The target is a CENP-V/GFA domain-containing protein, or possibly one domain of it: MPLIASCHCGATKIQAPVPTSATECNCTYCARTGAVWAYYKPGEMQMLSQEGEATYSASEAGNLHHFCGRCGMQTWGESPDWASVYNVDGTPKPGFEAGSFPSARIHALNLRLVDDLDWSAIAVEKVDGRNSW

The starting design was a 90-residue minibinder: GKKLKVILNGEGLDDETKKESNRFLLNVYKIFTSLQEAVLEGDNIVLVVNGERFEVDLDKDSPEERLKALRKFKKKVIRKLRKKYPYRFQ

The two are predicted to dock like this:
Amino acid sequence: MPLIASCHCGATKIQAPVPTSATECNCTYCARTGAVWAYYKPGEMQMLSQEGEATYSASEAGNLHHFCGRCGMQTWGESPDWASVYNVDGTPKPGFEAGSFPSARIHALNLRLVDDLDWSAIAVEKVDGRNSW
Amino acid sequence: GKKLKVILNGEGLDDETKKESNRFLLNVYKIFTSLQEAVLEGDNIVLVVNGERFEVDLDKDSPEERLKALRKFKKKVIRKLRKKYPYRFQ
Repeated sequence: MPLIASCHCGATKIQAPVPTSATECNCTYCARTGAVWAYYKPGEMQMLSQEGEATYSASEAGNLHHFCGRCGMQTWGESPDWASVYNVDGTPKPGFEAGSFPSARIHALNLRLVDDLDWSAIAVEKVDGRNSW
Repeated sequence: GKKLKVILNGEGLDDETKKESNRFLLNVYKIFTSLQEAVLEGDNIVLVVNGERFEVDLDKDSPEERLKALRKFKKKVIRKLRKKYPYRFQ
């Protein structure tokens, strides 16, 4: 049973599988949005509508925040899939050199936009993105 | 195109210092993909971001002292980059 995320005005609607885990990050962007992120590979989310969608990027790394241009709700994001190239310890995975840039992307859906979500079924991890270096 | 030098060779370092160093350099790369150098080679870290050079020598008497030096270096680099590029650190 997929979930439906919607911005406040209904111009953006996204269908995705129900996640089992999510991330709440305290970085300066995420803290301002209050977003709780579920991650998906390209093709796993279905964009049912995207009327008036706008984007924002604060970094050089191809991180892109999508939001509804009509009502301002942070809907989803996309970024390079760093885990496809690098291990958790920062070393490159087999077949990659240090400095390789991911060719794969990863998507993040703001679960705050899902009505009646069963939060008890989702493991939400709080991540210190502001100070974790 | 831009020349990027990335070397993640902590030969001679203890595993914890090596892992924390590599993770730090990758984290800077994730924010500043136009950086010029992110190098861990022997006991030396060099990081060059938009022409500004940061470096530290991790040749210390113990793994504990190496980690202290690394963490001090990380704090210095982060503080300077946040001051200069406050909104890059989402």

The site consisted largely of target loops. The binder's first helix lay against target W82, the Y86 to G90 stretch and the terminal tryptophan, W133. Its first strand covered target A98 and G99, the loop after the helix met target E60 and A61, and its tail reached target C27 and T28.

All structures and outcomes here were computed, not measured. Each design was made from the best one so far, the parent, and its mutations were kept only if it ranked higher.

## Design 1: R23K

Binder R23, in the first helix, rested against target D89. Under the R23K variant, interaction with the target was predicted to be essentially unaffected. The lysine only grazed target V88 and D89, but keeping a positive charge near the aspartate may have sufficed in this pose.

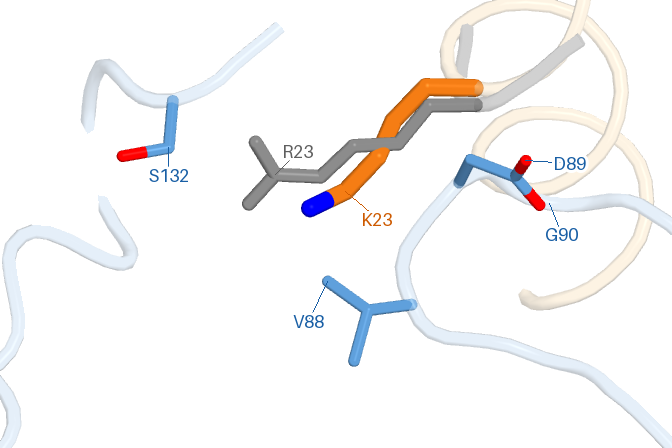
R23K beside target V88 and D89, with the old side chain gray, the new one orange and target residues blue. The close-ups each come from a single predicted structure, whose polar contacts are dashed; only those that persist from model to model count as bonds in the text.

## Design 2: L26W

Binder L26, also in the first helix, nestled among target W82, Y86 and G90. For the L26W variant, predicted binding deteriorated sharply. No reliable pose emerged, but the indole was plausibly too bulky for a space that suited leucine.

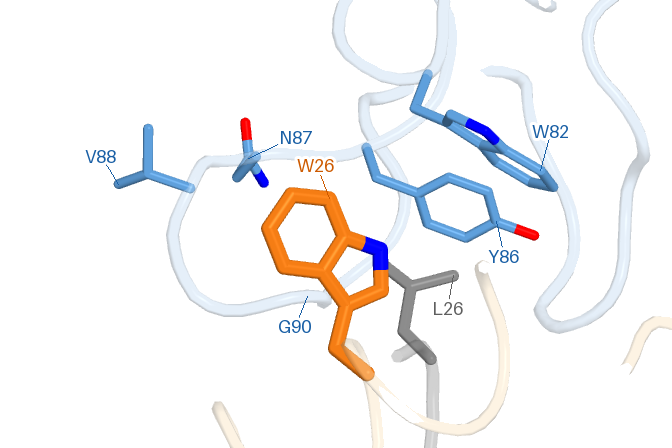
L26W among target W82, Y86 and G90.

## Design 3: T33G+Y87D

Binder loop residue T33 hydrogen-bonded to the backbone of target E60 and touched target A61 and F101, while Y87, in the tail, brushed target A58. In the T33G+Y87D variant, computed recognition of the target was poorer.

G33 merely skimmed target A61, and D87 remained at the edge of target A58. Binder F89 gained a backbone hydrogen bond to target T28, but S34 lost its backbone bond to target E60. Glycine may have cost packing and loosened the loop, though either mutation could be responsible.

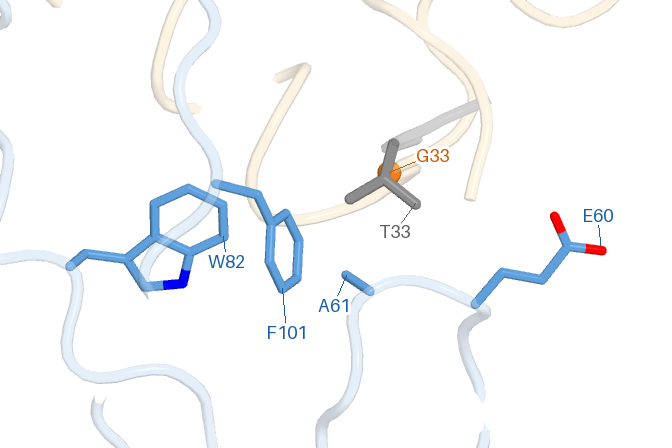
T33G near target E60, A61 and F101.

## Design 4: L26N+I31V

In the binder's first helix, L26 contacted target W82, Y86 and G90, and I31 leaned on target W133. The L26N+I31V variant, modelled with the target, was seemingly a far weaker binder. It could not be placed with confidence. A polar amide at 26 and a shorter side chain at 31 might each have eroded hydrophobic packing.

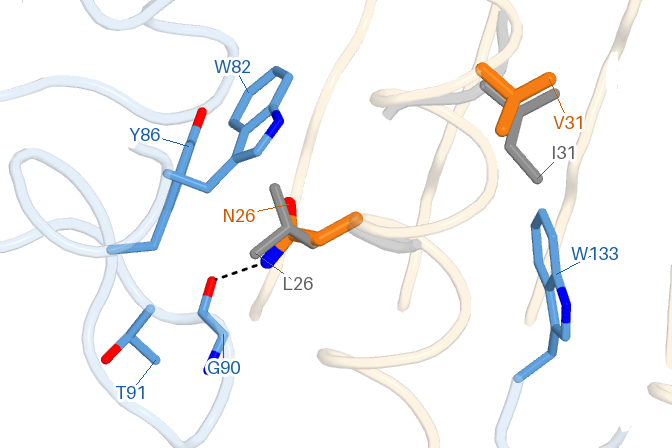
L26N+I31V with target W82, Y86 and W133.

## Design 5: F89Y

F89, in the binder's tail, lay against target W133. In this binder, F89Y boosted predicted binding, and the design became the parent.

The tyrosine kept that contact and added target T28, while binder F32 also reached target W133. Some contacts were lost, including two from binder S34 and R88 to target E60. A ring with a polar tip may suit a spot between a tryptophan and a threonine.

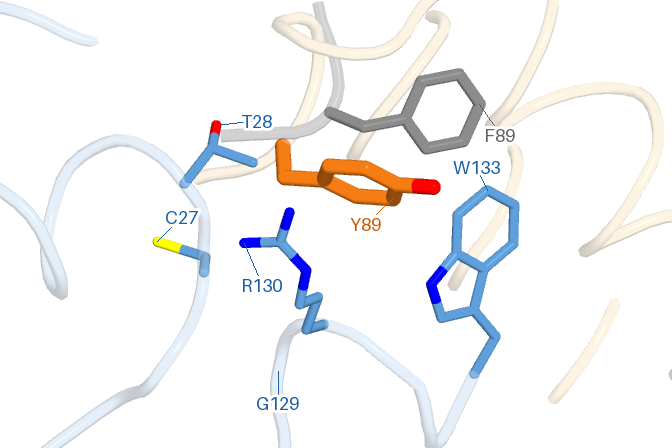
F89Y near target T28 and W133.

## Design 6: V6Y+R82P

Binder V6, on the first strand, covered target A98 and G99, and loop residue R82 now only brushed target R130 and N131. Under the V6Y+R82P variant, interaction with the target was predicted to be favoured, so both mutations joined the parent.

The pose shifted. Y6 kept valine's partners, P82 made no consistent contact, and binder T33 gained packing against target E60. A broad ring may cover the small residues better, or proline may stiffen the start of the tail; their contributions were not separated.

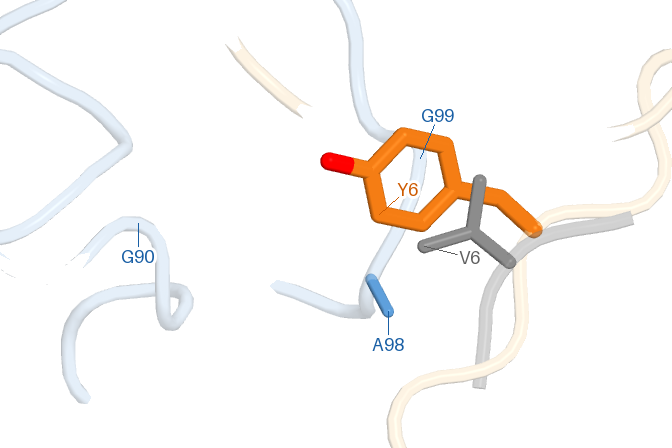
V6Y beside target A98 and G99.

## Design 7: L26E+Y87H

Binder L26 still sat among target W82, Y86 and G90, whereas Y87 had no regular partner. For the L26E+Y87H variant, binding was expected to deteriorate severely. There was no trustworthy pose to inspect. The cost of burying a carboxylate at 26 is a likely explanation, although the histidine may have contributed.

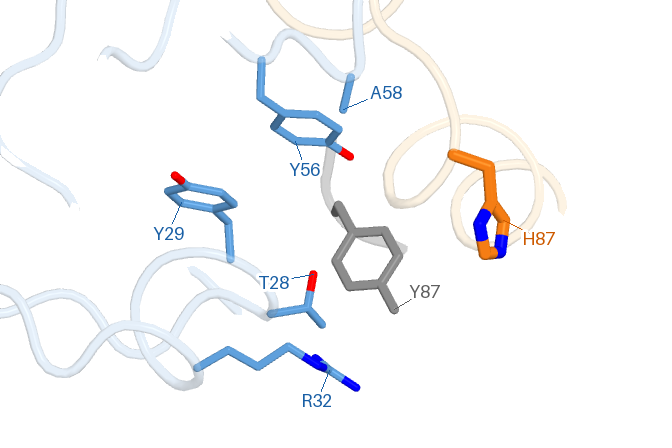
Y87H, laid onto the earlier design's pose, near target T28, Y29 and A58.

## Design 8: S34T

S34, in the loop after the binder's first helix, had no stable target contact in this parent. In the S34T variant, modelled recognition of the target was much poorer.

T34 grazed target E60 and the binder moved, parting its Y6, L8 and T33 from their packing on target G99, A98 and E60, respectively. Threonine's branched side chain may have reshaped the loop, with effects well beyond its own contacts.

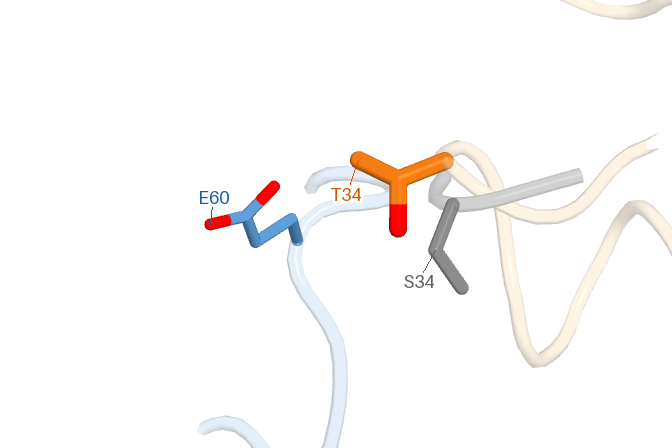
S34T next to target E60.

## Design 9: L26Y+N27L

These helix neighbours faced different patches: binder L26 met target W82, Y86 and G90, and binder N27 met target W133. The L26Y+N27L variant, modelled with the target, appeared to bind far more weakly. No dependable pose was found. Tyrosine may have crowded position 26, as suspected for tryptophan, but losing the asparagine could also have mattered.

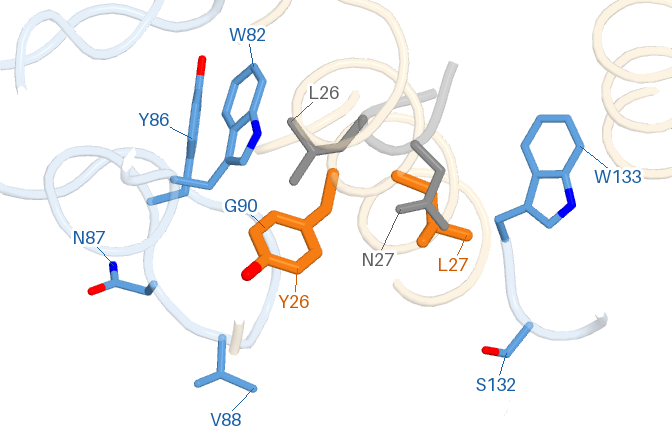
L26Y+N27L with target W82, Y86 and W133.

## Design 10: P86I

P86, in the binder's tail, made no lasting contact with the target. In this binder, P86I did not appreciably alter predicted binding, and proline stayed.

In a shifted pose, I86 formed backbone hydrogen bonds with target T28 and packed against target T28 and R130. Binder Y87 and Y89 reached target Y29 and N63, respectively. The contacts do not explain why these additions brought no benefit.

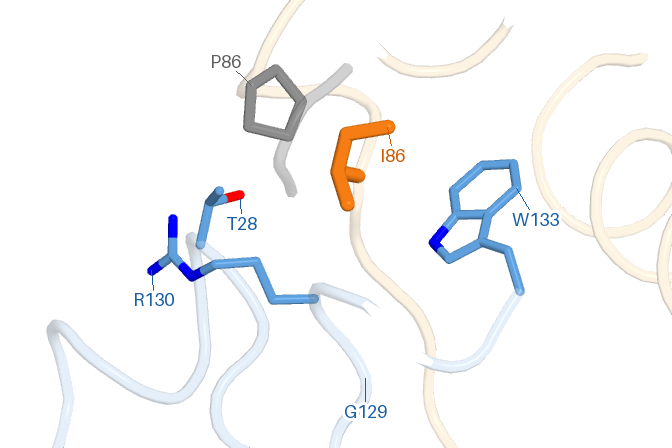
P86I near target T28 and R130, with the old binder laid onto the new pose.

## Design 11: N22Y

Binder N22, in the first helix, touched target G90. Under the N22Y variant, the computed interaction was about the same. Tyrosine kept that contact and extended to target T91, suggesting room for a ring but little reward for it.

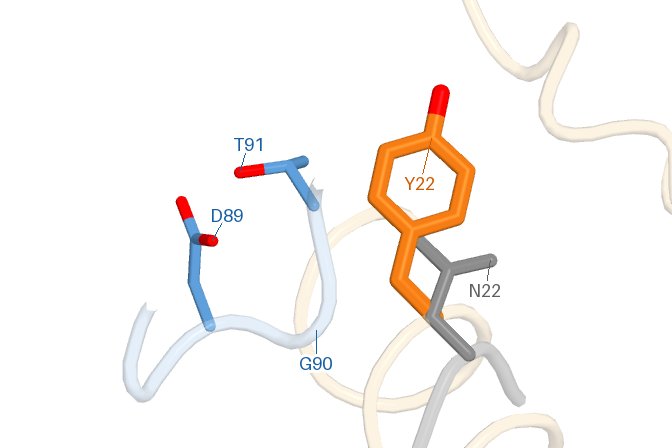
N22Y beside target G90 and T91.

## Design 12: R23K

In the current parent, binder R23 lay against both V88 and D89 of the target. For the R23K variant, predicted binding deteriorated steeply.

Lysine held on to target D89 alone. The same mutation had been neutral in the starting design, so arginine's longer reach may have become important once the pose shifted.

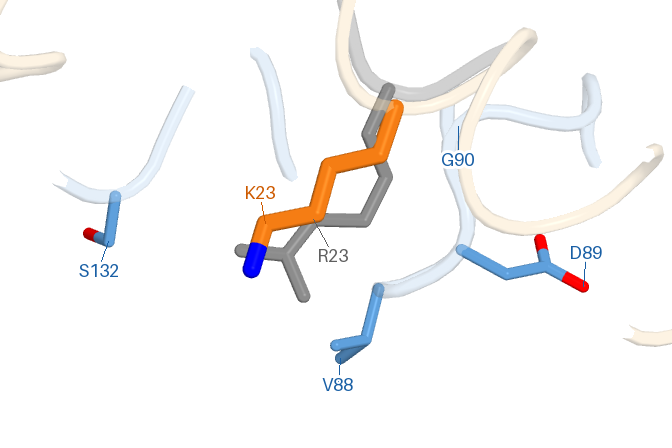
R23K with target V88, D89 and G90.

## Design 13: Y89E

Binder Y89 no longer had a consistent target partner in the parent's pose. In the Y89E variant, predicted recognition was far poorer. The complex had no well-defined arrangement, and the parent's contacts do not account for the loss. Perhaps a mobile tail needs an aromatic ring to settle against the target.

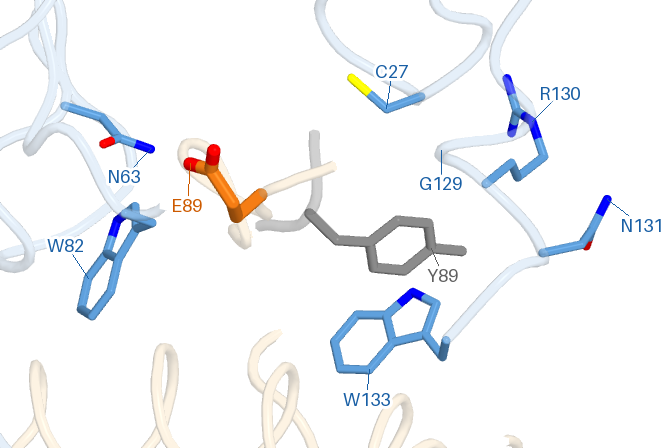
Y89E, laid onto the earlier design's pose, near target C27, R130 and W133.

## Design 14: K30L+I31S

At the end of the binder's first helix, K30 rested on target W82 and I31 on target W133. The K30L+I31S variant, modelled in the complex, looked a much weaker binder.

L30 still met target W82, but S31 left target W133 and only skimmed target S59, E60 and A61. The pose moved and the tail found new contacts. Lost hydrophobic packing at 31 is a reasonable suspect, though K30L also removed a charge.

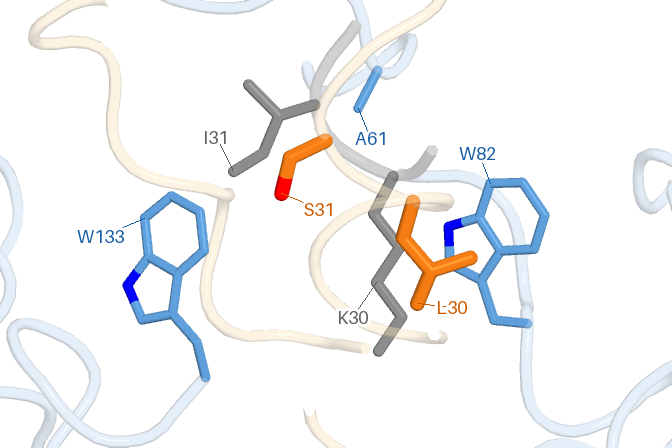
K30L+I31S with target A61, W82 and W133.

## Design 15: N27M

Binder N27 sat against target W133. In this binder, N27M greatly reduced predicted binding. Methionine still touched the tryptophan, but the pose shifted. Together with the design containing N27L, this hints that a compact polar amide fits here better than a hydrophobic side chain.

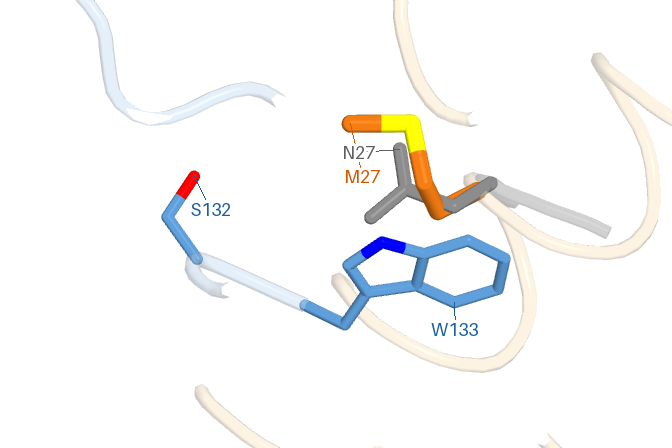
N27M beside target S132 and W133.

## Design 16: Y6F+Y87D

Binder Y6 covered target A98 and G99, while Y87 lacked a steady partner. Under the Y6F+Y87D variant, interaction was predicted to be largely unaffected, and neither mutation was kept.

F6 preserved both contacts. D87 hydrogen-bonded to target N63 and H65, and the backbone of binder Y89 to target Y39. The hydroxyl at 6 seemed dispensable, unless the two mutations offset each other.

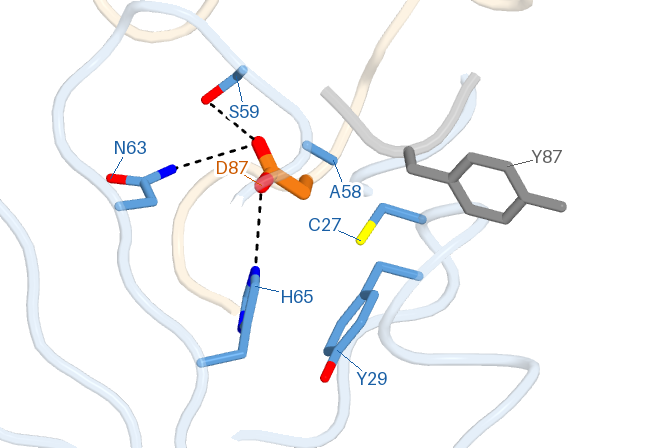
Y87D near target N63 and H65, with the old binder laid onto the new pose.

## Design 17: T33P

Binder T33 hydrogen-bonded to target E60 and packed against target E60 and A61. For the T33P variant, predicted binding improved, making it the parent.

Proline gave up the hydrogen bond but kept the packing. As the pose adjusted, binder L4, I78 and P86 gained contacts with target G99, N131 and Y29, respectively. Proline may hold the loop in a useful shape, consistent with the poorer result when flexible glycine was here.

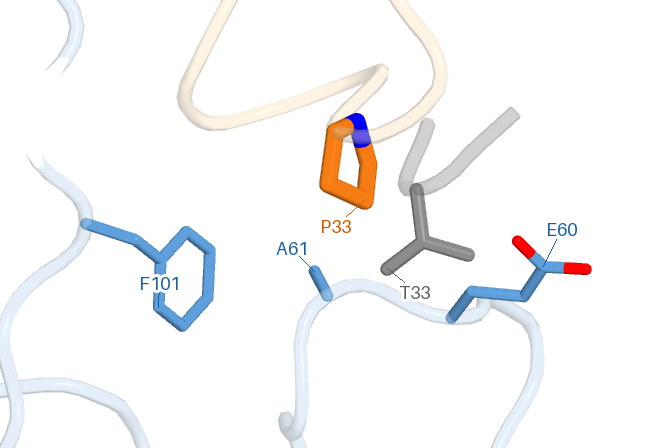
T33P beside target E60 and A61.

## Design 18: Y6E+R23K

Binder Y6 lay over target A98 and G99, and R23 against target V88 and D89. In the Y6E+R23K variant, computed recognition was much poorer.

E6 had no stable contact, and K23 hydrogen-bonded to target S132 instead. In the altered pose, binder L4, K19 and L26 lost target G99, D89 and W82, respectively. Glutamate probably suits the small nonpolar patch poorly, but R23K alone had already hurt the previous parent.

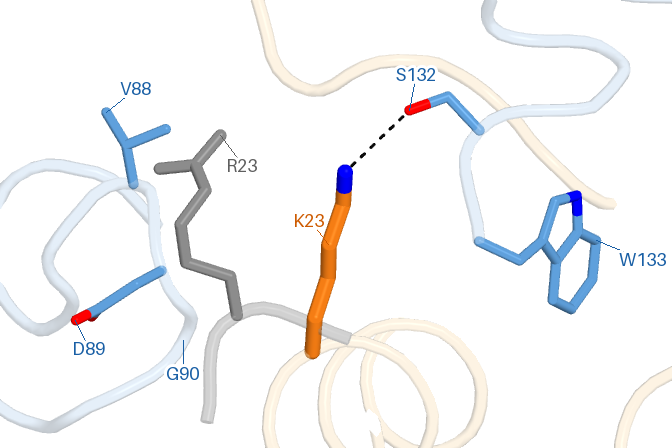
R23K near target V88, D89 and S132.

## Design 19: Y29R

Binder Y29, in the first helix, touched target W82, G99 and F101 and hydrogen-bonded to that glycine's backbone. The Y29R variant, modelled in the complex, was seemingly a weaker binder.

Arginine retained the hydrogen bond and the contact with target W82, but not the packing on target G99 and F101. Binder L4 also lost target G99. The ring's flat surface therefore appeared to contribute something the hydrogen bond could not replace.

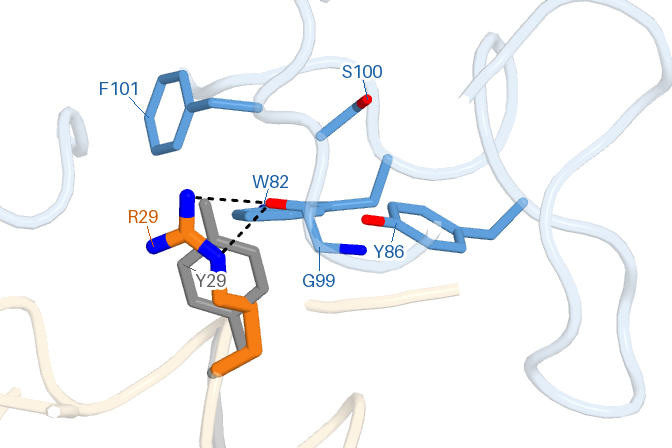
Y29R among target W82, G99 and F101.

## What this target wants

The best design overall was design 17, carrying V6Y+T33P+R82P+F89Y, with a confidently modelled interface and far better predicted binding than the start: GKKLKYILNGEGLDDETKKESNRFLLNVYKIFPSLQEAVLEGDNIVLVVNGERFEVDLDKDSPEERLKALRKFKKKVIRKLPKKYPYRYQ

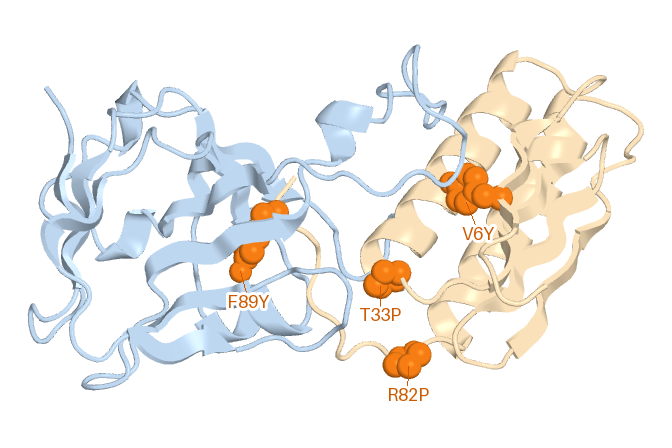
The final complex, with the target pale blue, the binder pale orange and the mutated side chains as orange spheres.

The predictions favour a first helix fitted closely to target W82 and W133. On the binder, that means leucine at 26, an aromatic ring at 29, asparagine at 27 and probably isoleucine at 31. Every design with a bulkier, polar or charged residue at 26 fared far worse, although only tryptophan was tried alone. Arginine is the safer choice at 23, facing target V88 and D89.

Around that helix, the predictions favour an aromatic residue at binder position 6 over target A98 and G99, alongside proline at 82, a pair whose benefit was only seen together. They also favour proline at 33, serine over threonine at 34, and tyrosine at 89, which finally lay among target strand residues including W37, Y39 and H65, hydrogen-bonding to the histidine. They argue against glutamate at 89, and probably at 6. Extra contacts from binder positions 22, 86 and 87 brought no clear predicted gain, so preserving helix packing and loop shape appears to matter more than adding contacts there.